An exposed β-sheet poses a mixed chemical problem: a binder must cover its hydrophobic side chains while accommodating the arginines and glutamates around them. Here the sheet belongs to large ribosomal subunit protein bL17 from Thermotoga maritima, and its partner is an 84-residue helical minibinder. All structures and binding outcomes here are computed predictions, not laboratory measurements.

Target sequence: MRHRVKRHKLGRYGSHRKSLLRNLSREIVEHGSIVTTTAKAKALKTFMDKLVSKAIEAATTDDRARSVHLRRQINAVLGDRRLTNKLVDEIAKNYVGRRGGYVRVLRIGFRRGDAAEMSLVQLVEASSQEG

Starting binder: MAAEANRLFLDLIEEWQDGRPEEEILDELERFVRRLSAEDLREVLRIQRGLAERVEEADVPERARRLVRRMVEVIERVLEEKEQ

Predicted structure:
Amino acid sequence: MRHRVKRHKLGRYGSHRKSLLRNLSREIVEHGSIVTTTAKAKALKTFMDKLVSKAIEAATTDDRARSVHLRRQINAVLGDRRLTNKLVDEIAKNYVGRRGGYVRVLRIGFRRGDAAEMSLVQLVEASSQEG
Amino acid sequence: MAAEANRLFLDLIEEWQDGRPEEEILDELERFVRRLSAEDLREVLRIQRGLAERVEEADVPERARRLVRRMVEVIERVLEEKEQ
Repeated sequence: MRHRVKRHKLGRYGSHRKSLLRNLSREIVEHGSIVTTTAKAKALKTFMDKLVSKAIEAATTDDRARSVHLRRQINAVLGDRRLTNKLVDEIAKNYVGRRGGYVRVLRIGFRRGDAAEMSLVQLVEASSQEG
Repeated sequence: MAAEANRLFLDLIEEWQDGRPEEEILDELERFVRRLSAEDLREVLRIQRGLAERVEEADVPERARRLVRRMVEVIERVLEEKEQ
């Protein structure tokens, strides 16, 4: 039975966090690189490493039903068919045969105002040489 | 080789953050990317120009913007030389 919590607080709370990660994910899939706070960059790296792993499986599995299922899961995250297809059909191919290390986070200094530390985040090709 | 160059690009920014002089960073980058084919350089530029655009728009220190911009310019110059 799919019973949902009626009072809606869990949905709003989860929706807000998912919206932030979705927006950041869209940006990095679209542009390849983003700049954001270090705290958000670290969360994004964890999230994107998993998403890219899923995209690699979607792009490489012999099981068509599995591939379609994974692509639907990725699209549910990104909420954009074009970016989903870009991730699975273009970006994931750079990592076939590799494990992890798809996203790099690099600190680049502090912004003005609240002095939050800012980081660069880039989708990078994992080298087969372990380098 | 493009993957190695992209990794070096980020590694050099990190070393600069740790105190390595900007001019040494640029010299090392240039020496490495001169060994790449024009095709590999175009791929590196596609990625690192995108990063530089994000850095230009971001609220980060001007010295970081300048470094990233100058690093991309090194790669652009080397590519132009190879396409002559």

Each candidate is built on the reference, the best design so far, and is compared with it.

The first candidate combines Leu10Ile in helix 1 with Gln48Tyr in helix 3, and scores far below the starting reference. Binder Leu10 lies against target Arg104, Leu106 and Gln122, while binder Gln48 only grazes that glutamine. Branching near the backbone or aromatic bulk may spoil the fit, but the candidate has no reliable placement to inspect.

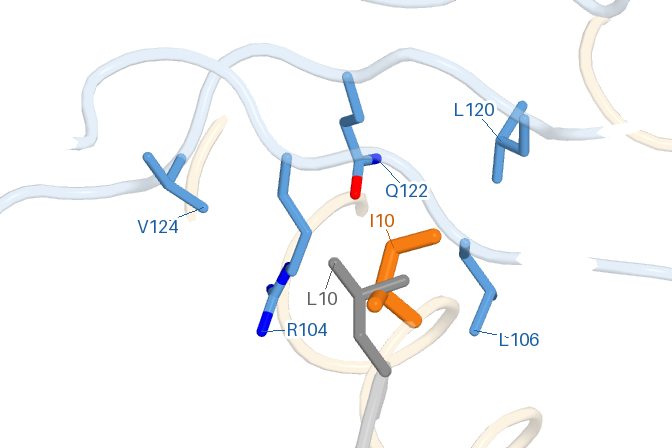
Leu10Ile, with the old side chain gray, the new one orange, and target residues including Arg104, Leu106 and Gln122 blue. Only one of the repeated predictions is pictured each time, with dashes for its possible hydrogen bonds; the description keeps to bonds found in a majority of the models.

Ala3Asn with Ala64Tyr also scores far below the reference. Ala3 in helix 1 brushes target Glu125, and Ala64 in helix 4 rests on target Ile108. Tyrosine may be too large for that space, though the resulting complex is too uncertain to tell.

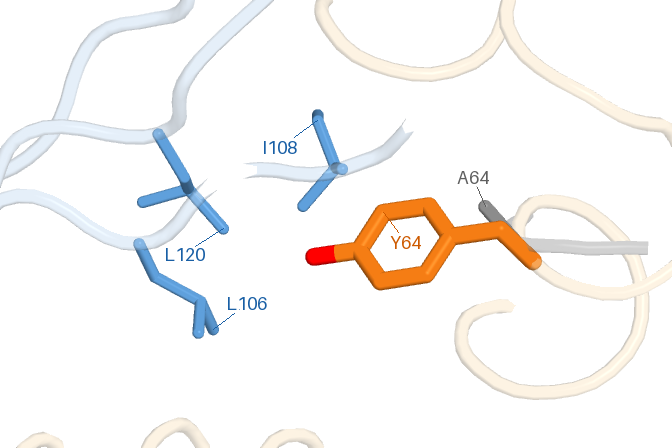
Ala64Tyr with target Leu106, Ile108 and Leu120.

Pairing Leu10Gln with Asp59Gln puts the candidate far below the reference, without a dependable binding mode. One substitution makes the contact with target Leu106 polar, and the other removes a loop's negative charge beside target Arg111. Either could be costly.

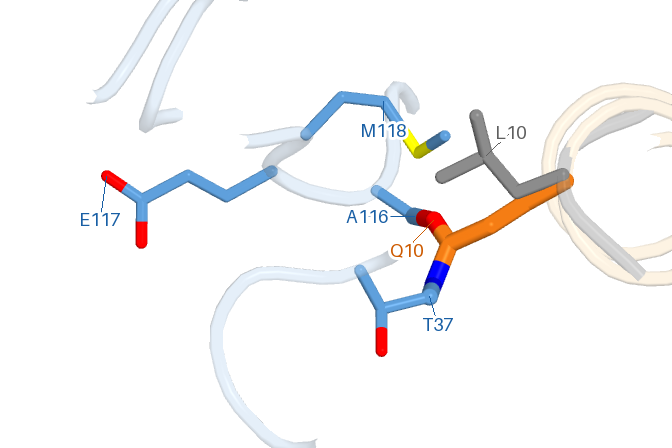
Leu10Gln, with the old binder laid onto the new pose, and target Thr37, Glu117 and Met118.

Gln17Ile and Ile47His together score far below the reference. Gln17 in helix 1 hydrogen-bonds to the backbone of target Arg107, which an isoleucine side chain cannot do. Ile47 in helix 3 only skims target Gln122. With the new complex poorly defined, their effects cannot be separated.

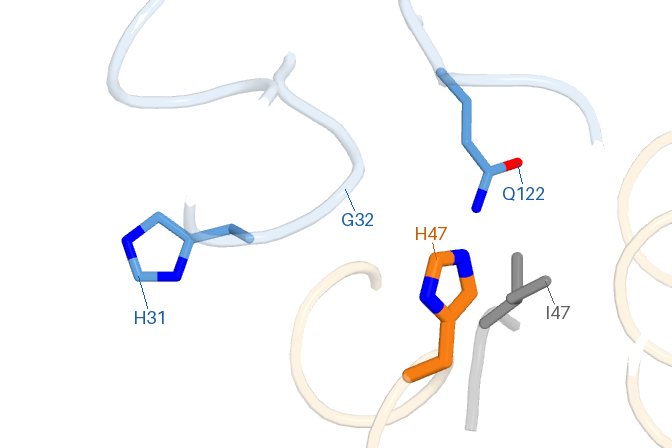
Ile47His with target His31, Gly32 and Gln122.

Ala3Asn returns alongside Asp59Trp, and the candidate falls far below the reference. Tryptophan replaces a small acid next to target Arg111 with a bulky neutral ring, and no convincing docking emerges. Asparagine near target Glu125 may contribute too.

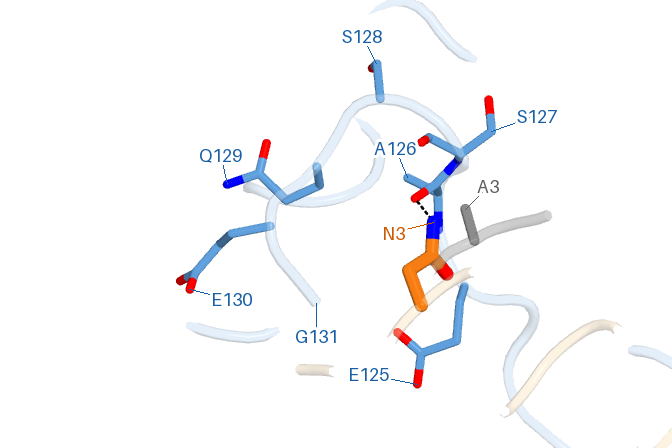
Ala3Asn with the target's tail, Glu125 to Gly131.

The combination of Gln17Arg, Ile47Lys and Gln48Glu scores slightly above the reference and replaces it. Binder Lys47 reaches along target Gln122, hydrogen-bonds to the backbone of Leu123 and forms a salt bridge with Glu125, work suited to a long chain with a positive tip. Binder Arg17 gives up the backbone hydrogen bond and gains a salt bridge with target Glu117, but sits near the like charge of Arg107, which may limit the benefit. Binder Glu48 still hardly reaches target Gln122. Elsewhere, binder Asn6 gains hydrogen bonds to target Gln122 and the Glu125 backbone.

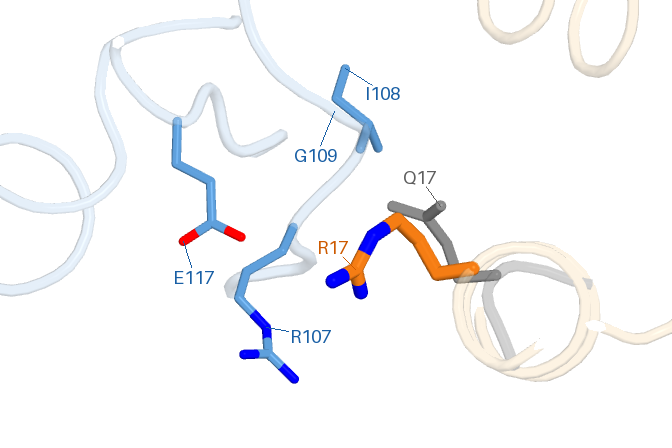
Gln17Arg with target Arg107, Ile108 and Glu117.

Leu10Tyr with Arg17Ala scores below this new reference. Tyrosine hydrogen-bonds to target Ser33 and reaches Leu120, but loses leucine's contact with Arg104. Alanine is too short to keep the contacts with target Ile108 and Glu117. Binder Asn6 also loses its hydrogen bonds, and gains elsewhere, including a salt bridge from binder Arg7 to target Glu130, apparently do not compensate.

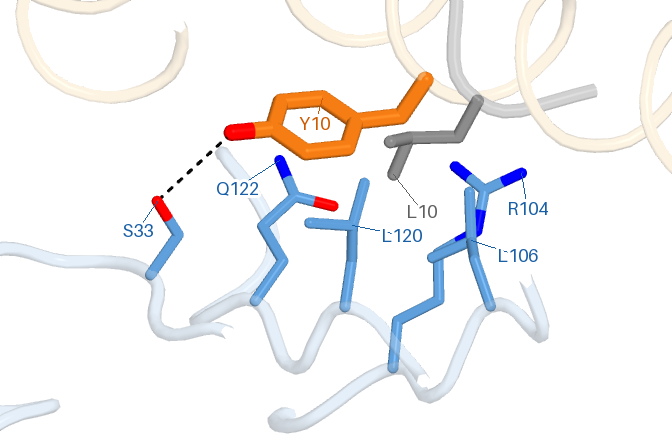
Leu10Tyr with target Ser33, Arg104, Leu106 and Leu120.

Asp18Gly in helix 1 and Leu36Val in a loop score above the reference, and both are kept. Neither position touches the target consistently, before or after. Binder Arg17 no longer holds its charge close to target Arg107, and binder Glu43 now meets target Glu125, so the benefit may be indirect.

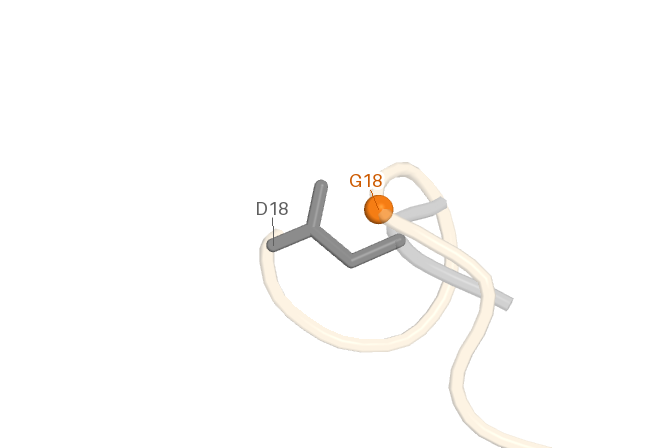
Asp18Gly, with no target residue close enough to draw.

With Ala3Arg and Glu15Asp, both in helix 1, the score drops far below the reference. Binder Ala3 now nestles against target Glu125 and Ala126, whereas binder Glu15 has no lasting contact. Arginine may crowd the site, or aspartate may weaken the helix; the uncertain placement leaves this open.

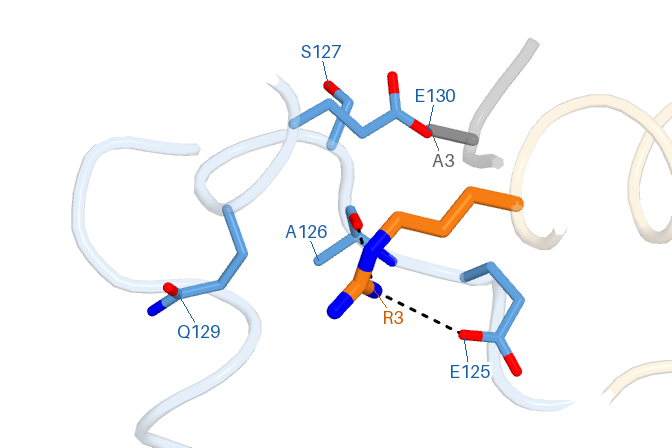
Ala3Arg with target Glu125, Ala126 and Ser127.

Glu43Ser in helix 3 and Leu67Val in helix 4 lift the candidate above the reference, and are carried forward. Glu43 holds a negative charge close to target Glu125, while serine offers that residue a hydrogen bond. Trading repulsion for attraction is a plausible explanation, although position 67, away from the interface, may also matter.

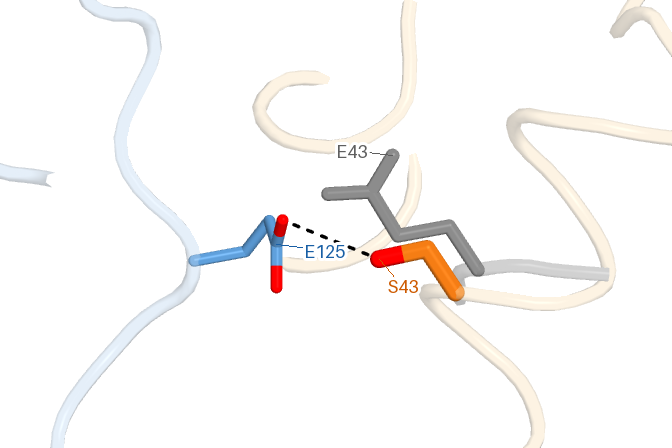
Glu43Ser with target Glu125.

Asn6Thr plus Val55Trp scores far below the reference, with no trustworthy arrangement of the complex. Threonine may not reproduce asparagine's hydrogen bonds to target Gln122 and Glu125. Val55 in helix 3 only lightly touches target Val35 and Leu120, but a loose contact need not mean room for tryptophan.

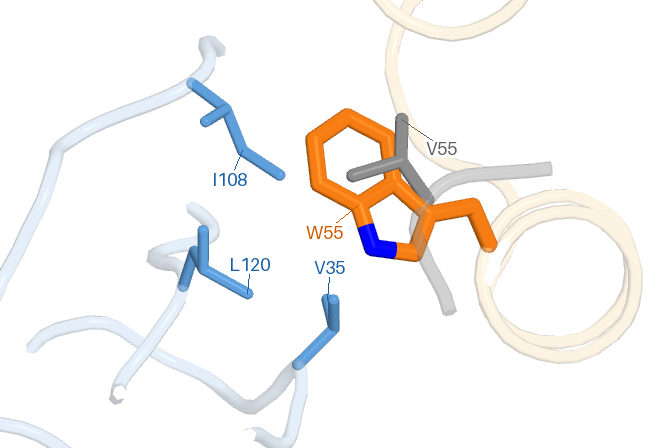
Val55Trp with target Val35, Ile108 and Leu120.

The candidate carrying Pro21Ser in a loop and Arg65Lys in helix 4 scores above the reference and takes its place. Neither position engages the target steadily in either form, and binder Ile13 loses its contact with target Leu106. The contacts do not explain this gain.

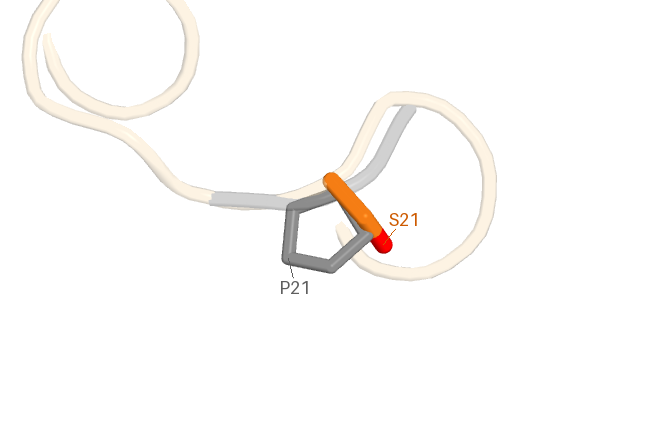
Pro21Ser, with no target residue near enough to show.

Ala58Val and Asp59Ser, neighbours in a loop, land far below the reference. Ala58 sits against target Val35 and Asp59 against target Arg111. Extra bulk at the first or lost charge at the second could explain why the binder is no longer placed with confidence.

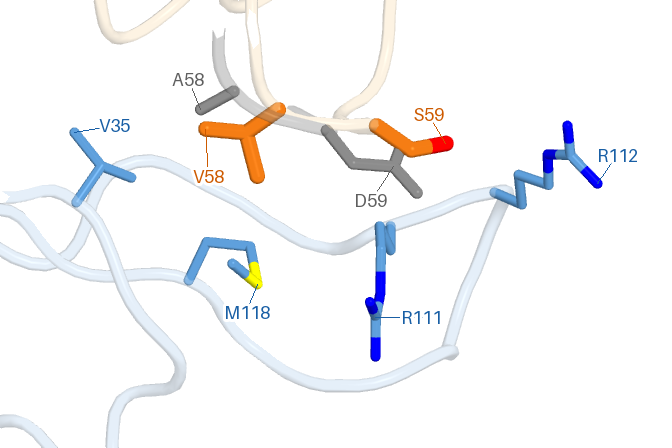
Asp59Ser and Ala58Val with target Val35, Arg111, Arg112 and Met118.

Asn6Tyr with Ser43Lys scores far below the reference. Both original residues hydrogen-bond to target Glu125, asparagine to its backbone. Lysine offers a complementary charge, yet the modelled complex becomes unreliable, suggesting that one or both larger side chains disturb this polar network.

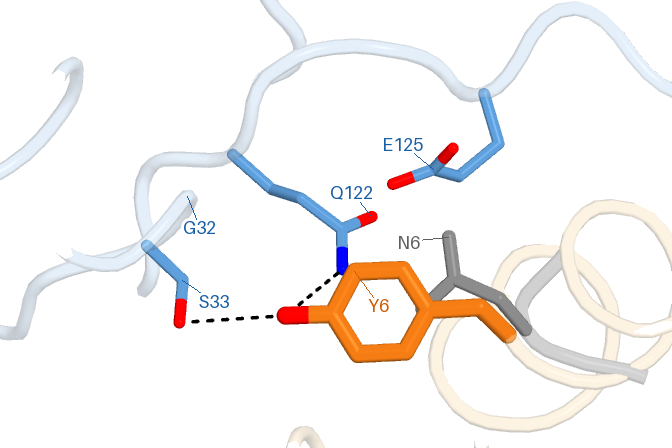
Asn6Tyr, with the old binder laid onto the new pose, and target Ser33, Gln122 and Glu125.

Arg17Gly and Lys47Val leave the candidate far below the reference, its position unresolved. Glycine has no side chain to lay over target Arg107 and Ile108. Valine cannot supply lysine's hydrogen bond to target Leu123 or its salt bridge with Glu125.

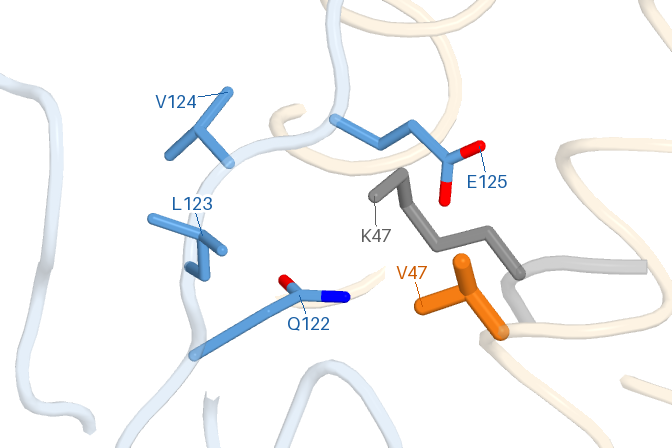
Lys47Val with target Gln122, Leu123, Val124 and Glu125.

Leu10Tyr combined with Lys47Val likewise scores far below the reference, yielding no credible complex. It enlarges the side chain facing target Arg104 and Leu106 while removing the charge paired with Glu125. Neither substitution is tested alone, so their shares remain unknown.

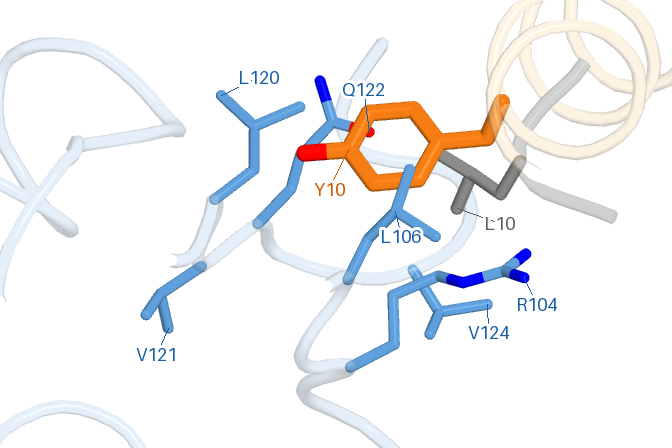
Leu10Tyr with target Arg104, Leu106, Leu120 and Gln122.

The best design overall is the reference established by Pro21Ser and Arg65Lys, which also carries Gln17Arg, Asp18Gly, Leu36Val, Glu43Ser, Ile47Lys, Gln48Glu and Leu67Val. It scores far above the start, and its interface is confidently predicted.

Final binder: MAAEANRLFLDLIEEWRGGRSEEEILDELERFVRRVSAEDLRSVLRKERGLAERVEEADVPERAKRVVRRMVEVIERVLEEKEQ

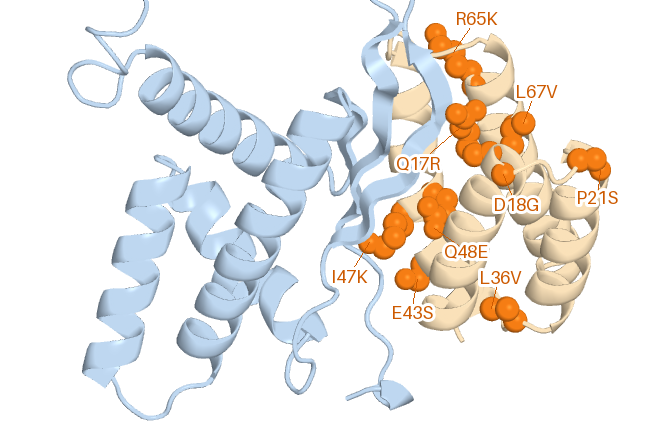
The final complex, with the target pale blue, the binder pale orange and side chains that differ from the start as orange spheres.

The predictions favor a hydrophobic centre with a well-matched polar rim. Binder Leu10, Leu51 and Val60 cover target Leu106, Leu120 and Ile108 respectively, and binder Asp11 and Glu14 form salt bridges with target Arg104. A long side chain at binder position 17 lies over target Arg107 and Ile108, with the binder's Ala58 and Asp59 against target Val35 and Arg111. Around target Gln122 and Glu125, the favored binder residues are compact hydrogen-bonders at 6 and 43, lysine at 47, and Glu48, which ends up hydrogen-bonded to the glutamine.

Because substitutions always come in combination, the warnings are inferences. The predictions disfavor replacing binder Leu10 or Asp59, adding bulk at positions 3, 55, 58 or 64, shortening Arg17 or Lys47, and placing an acid directly against target Glu125.